The target is a copper-binding protein from Sphingomonas parva.

Target sequence: MLAACNNSNQDTPEANAQGAPAATSATADQTFAGSGTVTRVEGKDVTISHGAVEAAGWPAMTMTFTAERPELATSVKAGDRVSFEFRKSGGGATLTSISKP

Starting nanobody binder, numbered sequentially along the chain: DVQLVESGGGLVHPGGSLRLSCAASGRTSSIKVSGWFRQAPGKDREFVAAIIVSIGEPYYADSVQGRFTISRDNDKNSVYLQMNSLKPEDTAVYYCAAKKELIADFREEKYDYWGRGTQVTVSS

This is the structural model for those sequences.
Amino acid sequence: MLAACNNSNQDTPEANAQGAPAATSATADQTFAGSGTVTRVEGKDVTISHGAVEAAGWPAMTMTFTAERPELATSVKAGDRVSFEFRKSGGGATLTSISKP
Amino acid sequence: DVQLVESGGGLVHPGGSLRLSCAASGRTSSIKVSGWFRQAPGKDREFVAAIIVSIGEPYYADSVQGRFTISRDNDKNSVYLQMNSLKPEDTAVYYCAAKKELIADFREEKYDYWGRGTQVTVSS
């Protein structure tokens, strides 16, 4: 029995979701960082072809982020290589910083 | 062109469960995000849940987090909302919605396609 694992898929005896995945309270948002190439900017929406964001469980993909402030979007243009951060919450994923190296 | 058809609504007692389904037809490969909104009588339509179809990434309104689960079955072009621990406040018409843009911004004006809605009533 040892281990019982897991039935289970296994493994994680520690509460790696630290308390339930649903973290639940209204402050469950997290900030993540990624890098990639801007492919389009329209208004506050910035589309980025980015590498994997491992902490969020995202593969490399192309996704549009709404900038939380307009100047984030106006600071870049298609073709720019960028590093960026976004906040993930129940209401979505919002770009919180973006810069060219 | 895409059409969305909801099913699974009905009457249930508080504490009960329901599972809503949304079947998509037409040019379904254009859909990047699917989800659910609801509108209670006398209130504005509000976001409930969404899923990024390609990676199965879910998002939930705070009021349903932990009680509702959205999922998808890409082979059937369908999205589901499992609603557990239902409360009278969950009573509403539930609408399936979908959009072509891959963006995690779930304001209703971002959505391109809408179903006709299915009634969910939670009452003793």

All structures here, and all verdicts on whether an edit strengthens, weakens or maintains binding, come from computation rather than measurement.

The binder's Phe106, in CDR3, rests against the target's loop residues Gly91 and Gly92. What does Phe106Val do?

Prediction: Computed binding goes down sharply, and the variant has no reliable placement on the target. Glycines leave their backbone exposed, and valine probably cannot cover it as a broad ring does.

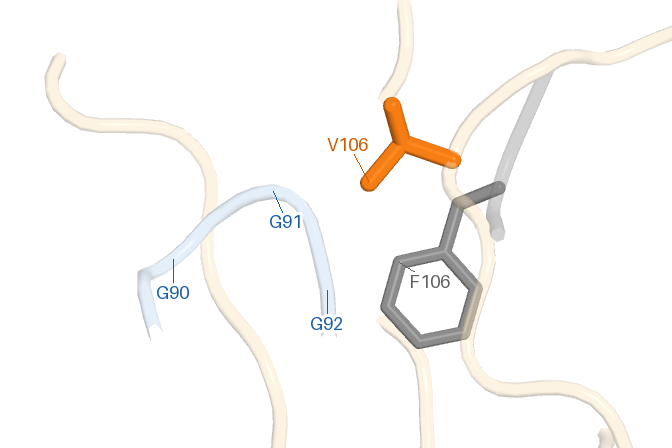
Phe106Val overlaid on the earlier pose near target Gly90, Gly91 and Gly92, with the old side chain gray, the new one orange and target residues blue. Only one of the repeated predictions is pictured each time, with dashes for its possible hydrogen bonds; a bond that most other predictions lack is treated as absent in the text.

How does Phe106Leu fare, with a longer aliphatic side chain replacing the ring against those glycines?

Prediction: It is a far poorer predicted binder, again without a dependable pose. Hydrophobic character alone seems insufficient here.

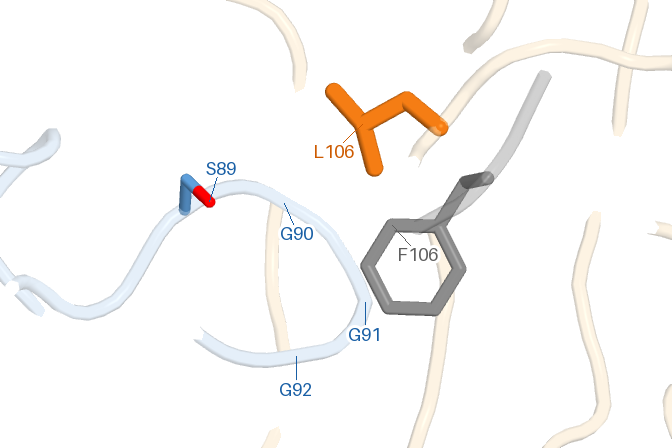
Phe106Leu beside target Ser89, Gly90, Gly91 and Gly92.

Ala104, in the binder's CDR3, touches target Gly92 and Ala93 and makes a backbone hydrogen bond with Ala93. What follows from Ala104Ile?

Prediction: The modelled interface deteriorates badly, and no clear binding mode emerges. Isoleucine branches right beside the backbone, which may crowd the pairing with Ala93.

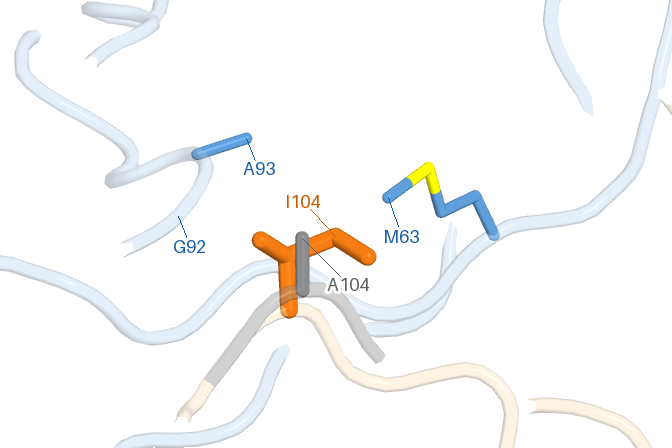
Ala104Ile overlaid on the earlier pose, with target Met63, Gly92 and Ala93.

The binder's Glu101, also in CDR3, lies near another negative charge, target Asp45. What happens when Glu101Gln neutralizes it?

Prediction: The edit is predicted to diminish binding greatly, leaving the pose uncertain. Relief of repulsion cannot explain that. The glutamate may be more useful for attracting the target's nearby Arg40.

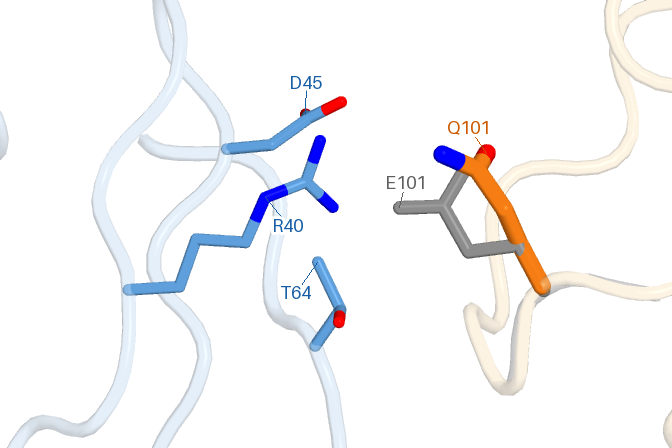
Glu101Gln overlaid on the earlier pose, with target Arg40, Asp45 and Thr64.

What about Ala104Gln, which puts a long polar side chain where the binder's alanine meets target Gly92 and Ala93?

Prediction: This variant is predicted to bind much worse and finds no convincing pose. Its amide may be costly to bury near the target's Trp58 and Met63.

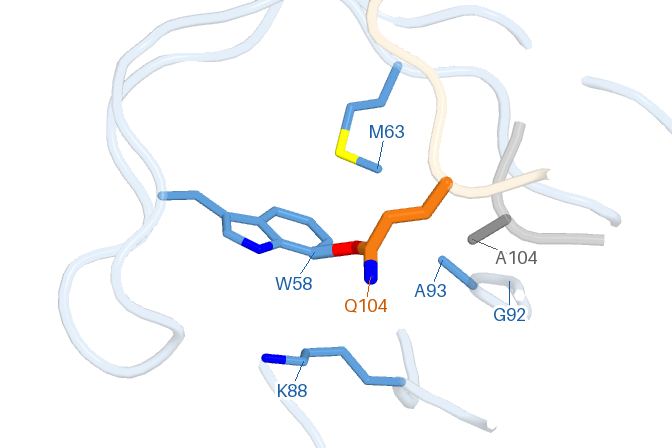
Ala104Gln among target Trp58, Met63, Lys88, Gly92 and Ala93.

Lys110, in the binder's CDR3, forms a salt bridge with Asp45 on a target strand. How does Lys110Arg affect binding?

Prediction: Computed binding goes up substantially, and this variant becomes the running best. Arg110 keeps the bridge, binder Ile55 gains contact with target Trp58, and binder Asp105 no longer sits close to the like-charged Asp45. Arginine's broad, flat charged group probably holds the carboxylate more securely.

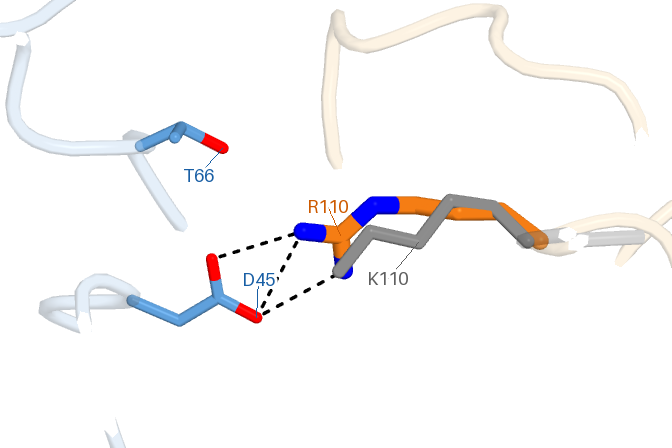
Lys110Arg with target Asp45 and Thr66.

In the running best, CDR2 residue Ile55 nestles against target Trp58, Pro59 and Met61. What is the effect of Ile55Val?

Prediction: The modelled interface deteriorates severely, with no trustworthy pose. One carbon shorter, valine probably falls short of this hydrophobic patch.

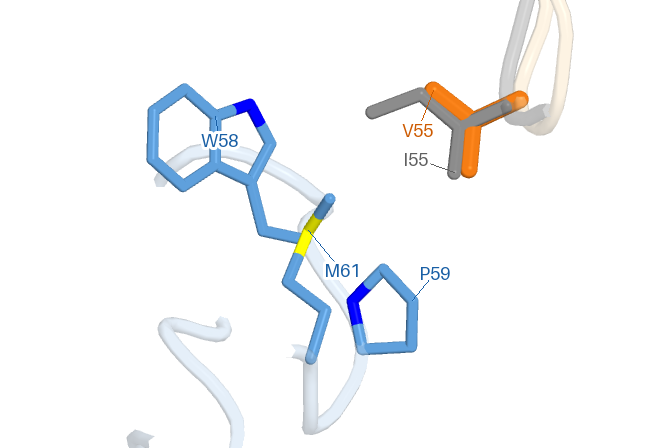
Ile55Val overlaid on the earlier pose, with target Trp58, Pro59 and Met61.

The binder's Leu102, in CDR3, leans on target Met61 while its backbone hydrogen-bonds to Thr64. Where does Leu102Ala lead?

Prediction: It gives a much poorer predicted binder whose position is unresolved. Alanine can make the same backbone bond, so the likely loss is leucine's nonpolar cover over the target strand.

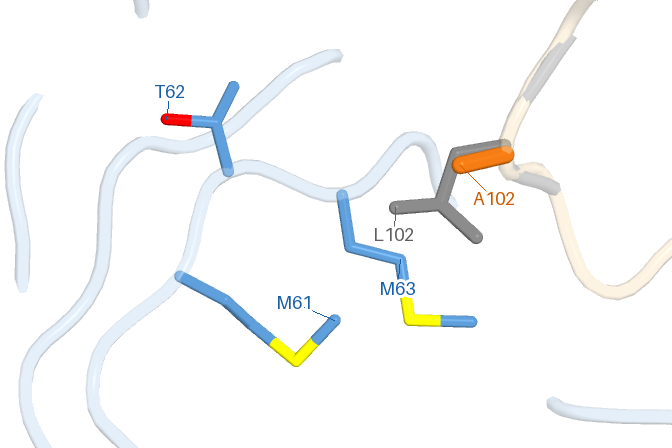
Leu102Ala overlaid on the earlier pose, with target Met61, Thr62 and Met63.

The binder's Arg110 pairs with target Asp45. What comes of Arg110Ala?

Prediction: Computed binding drops steeply, and the complex cannot be modelled with confidence. Alanine offers neither the charge nor the reach for a salt bridge, which probably anchors this part of CDR3.

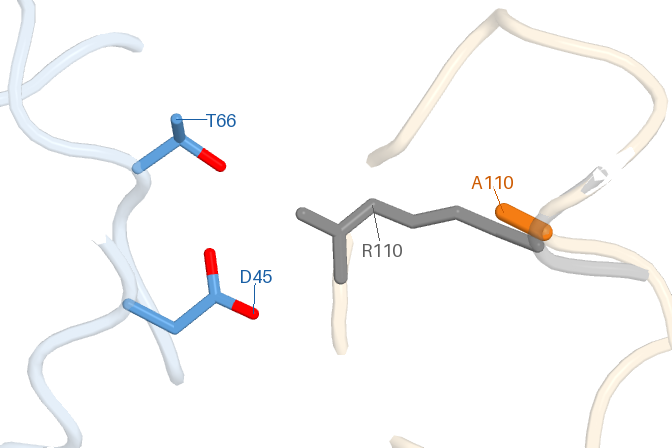
Arg110Ala overlaid on the earlier pose, with target Asp45 and Thr66.

Leu102Asn puts a polar group of similar size where the binder's leucine touches target Met61 and bonds to the Thr64 backbone. How does it compare?

Prediction: It is predicted to bind far worse than the running best. The binder shifts, and Asn102 keeps the Thr64 bond and adds one to the backbone of target Thr62. That apparently cannot repay the lost hydrophobic contact.

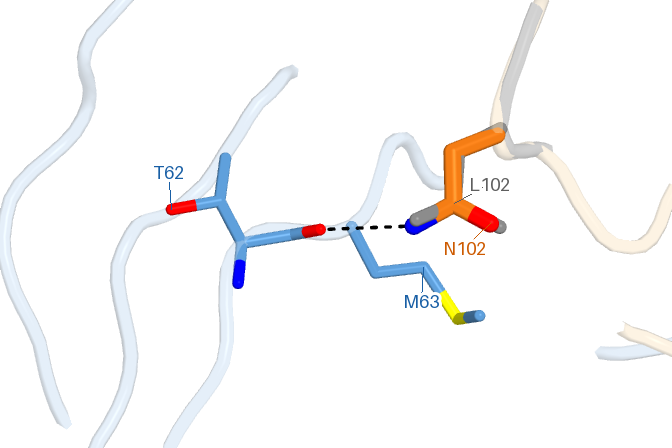
Leu102Asn near target Thr62 and Met63, with the old binder overlaid on the new pose.

What if Phe106His sets a different aromatic ring on the target's Gly91 and Gly92?

Prediction: The edit is predicted to diminish binding heavily, and no firm pose is found. Histidine is flat but smaller and more polar. Together with valine and leucine, it suggests that this loop favors a ring that is both broad and nonpolar.

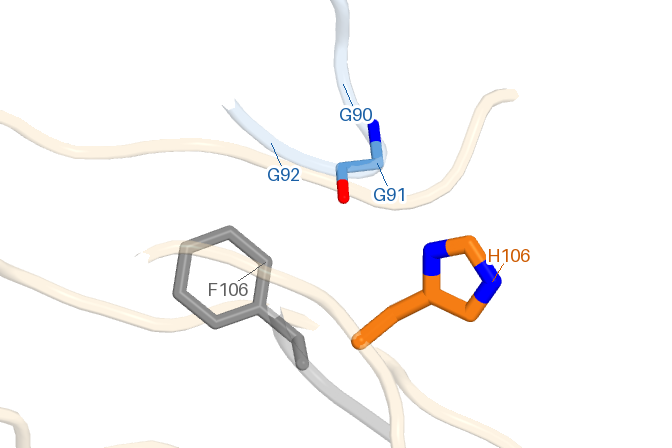
Phe106His overlaid on the earlier pose, with target Gly90, Gly91 and Gly92.

Ala104Gly removes the binder's methyl group beside target Gly92 and Ala93, where the backbone bonds to Ala93. What is the result?

Prediction: Computed binding falls a long way, and the placement becomes unreliable. Glycine gives up the side-chain contact and may make the loop too flexible.

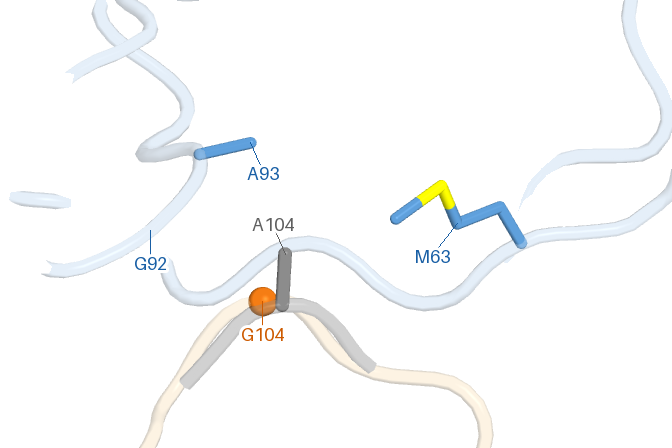
Ala104Gly overlaid on the earlier pose, with target Met63, Gly92 and Ala93.

And Ala104Met, which brings a long, unbranched side chain to the same spot by target Gly92 and Ala93?

Prediction: The modelled interface improves, making this the running best, with Lys110Arg retained. In a shifted pose, Met104 touches target Trp58, Met63 and Ala93 and makes backbone bonds with both Thr64 and Ala93. Methionine probably reaches this nonpolar recess without isoleucine's early branch or glutamine's polarity, although those two were tried before Arg110 was present.

Elsewhere, binder Tyr59 gains contact with target Lys88, and Arg110 replaces binder Asp105 in hydrogen-bonding to target Thr66. Binder Glu101 moves away from target Asp45, and Ile55 loses touch with target Trp58.

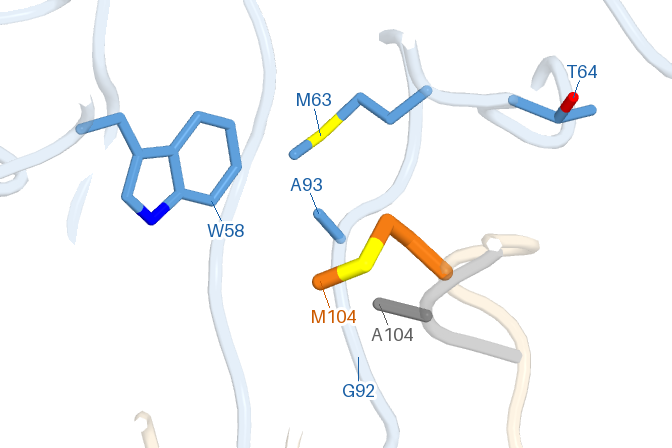
Ala104Met with target Trp58, Met63, Thr64, Gly92 and Ala93.

The binder's Ile55 now lies against target Pro59 and Met61. What does its isomer do in Ile55Leu?

Prediction: Computed binding is essentially unchanged, so the running best keeps isoleucine. Leu55 touches both residues and also target Trp58. Given the valine result, sufficient nonpolar bulk seems to matter more than where the chain branches.

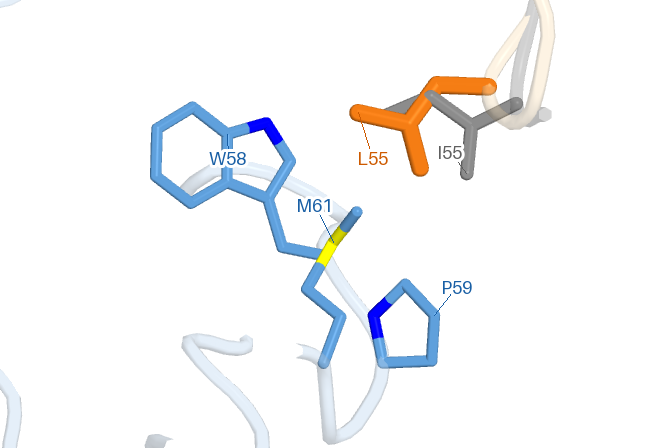
Ile55Leu with target Trp58, Pro59 and Met61.

Lys99, near the beginning of the binder's CDR3, has no lasting contact with the target. How does Lys99Met turn out?

Prediction: The edit is predicted to boost binding and joins Lys110Arg and Ala104Met in the running best. Met99 also stays clear of the target, but binder Phe106 gains a backbone hydrogen bond with target Gly91. Direct contacts do not explain the gain, though methionine may help settle CDR3 from within.

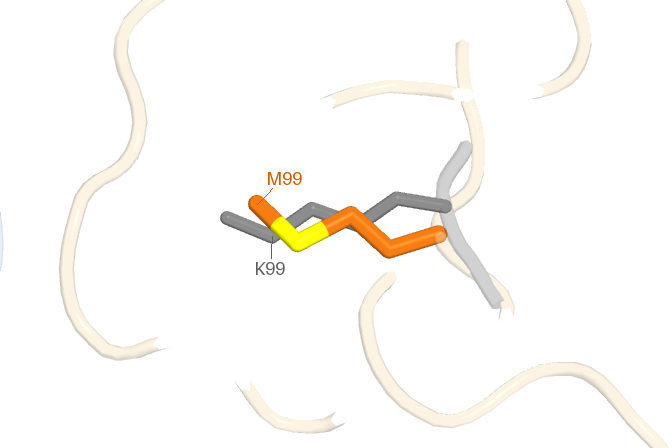
Lys99Met, with no target residue close enough to be drawn.

The binder's Arg110 now bridges to target Asp45 and hydrogen-bonds to Thr66. What happens with Arg110Ser?

Prediction: The variant is a far poorer predicted binder. Ser110 makes no persistent target contact, and the pose moves. Binder Tyr59 trades target Lys88 and Gly90 for Met63, binder Ile52 takes over from Ile55 on target Met61, and binder Gln65 meets target Gly90. As with alanine, losing the long, positive side chain is the likely cause.

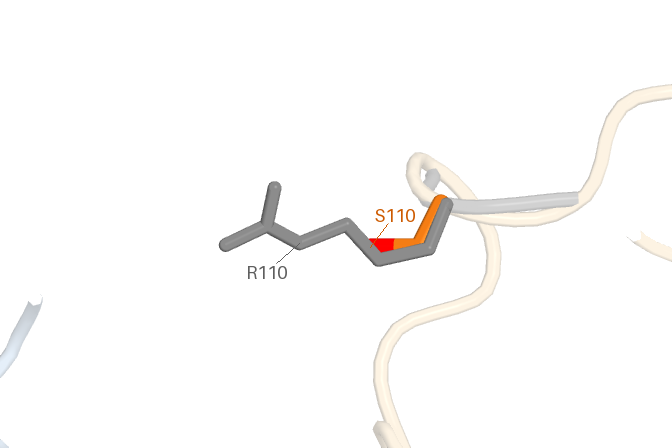
Arg110Ser, with the old binder overlaid on the new pose and no target residue close enough to be drawn.

Tyr59, in the binder's CDR2, lies along target Lys88, Gly90 and Gly92. What does Tyr59His bring?

Prediction: The modelled interface holds about level, and the running best keeps tyrosine. His59 still touches Lys88 and Gly90 and hydrogen-bonds to the backbone of target Ser89, while binder Met104 picks up contact with Gly92. These additions may offset the smaller ring.

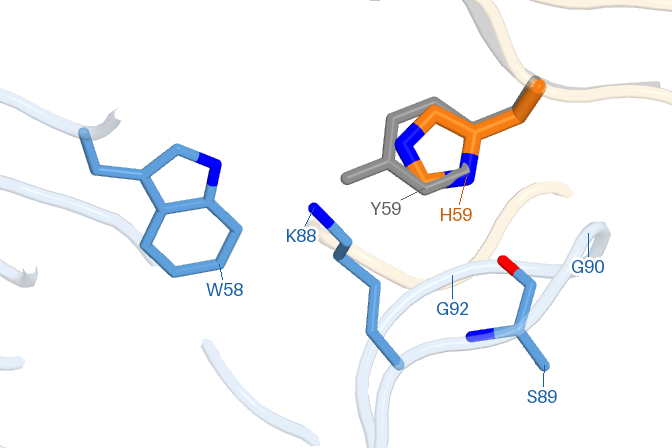
Tyr59His with target Trp58, Lys88, Ser89, Gly90 and Gly92.

The best design overall carries Lys99Met + Ala104Met + Lys110Arg. It is predicted to bind far better than the starting nanobody, and its interface is modelled with confidence.

Final sequence: DVQLVESGGGLVHPGGSLRLSCAASGRTSSIKVSGWFRQAPGKDREFVAAIIVSIGEPYYADSVQGRFTISRDNDKNSVYLQMNSLKPEDTAVYYCAAMKELIMDFREERYDYWGRGTQVTVSS

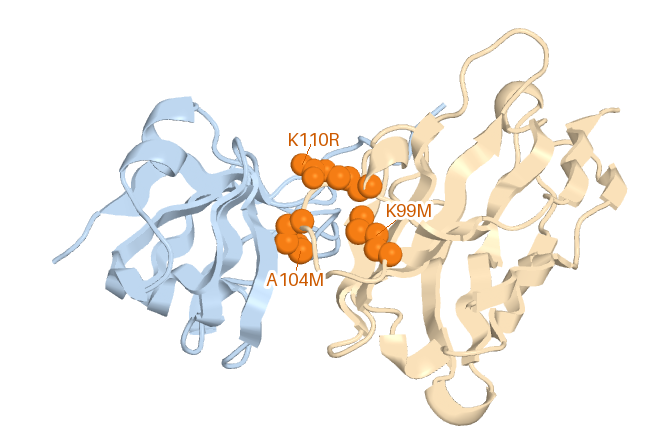
The whole final complex, with the target pale blue, the binder pale orange and the side chains that differ from the start as orange spheres.

For this target, the predictions favor a CDR3 that pairs its backbone with the target's Thr64, Ala93 and Gly91 and covers the surrounding surface with nonpolar side chains. That means binder Leu102 against target Met63, the flexible Met104 reaching toward Trp58 and Met63, and Phe106 over Gly91 and Gly92. Two charges flank this core: binder Arg110 engages target Asp45 and Thr66, and binder Glu101 forms a salt bridge with target Arg40 in the final model. Away from the interface, methionine is preferred to lysine at binder position 99.

In CDR2, the models accept isoleucine or leucine at 55 against target Pro59 and Met61, and tyrosine or histidine at 59 beside target Lys88. Binder Glu57 also bonds to target Trp58 and Lys88, though no variant tests it.

The predictions argue against shortening the binder's side chains at 55, 102 or 110, neutralizing 101, putting a polar amide at 102 or 104, using glycine or isoleucine at 104, and replacing Phe106 with an aliphatic residue or a smaller, polar ring.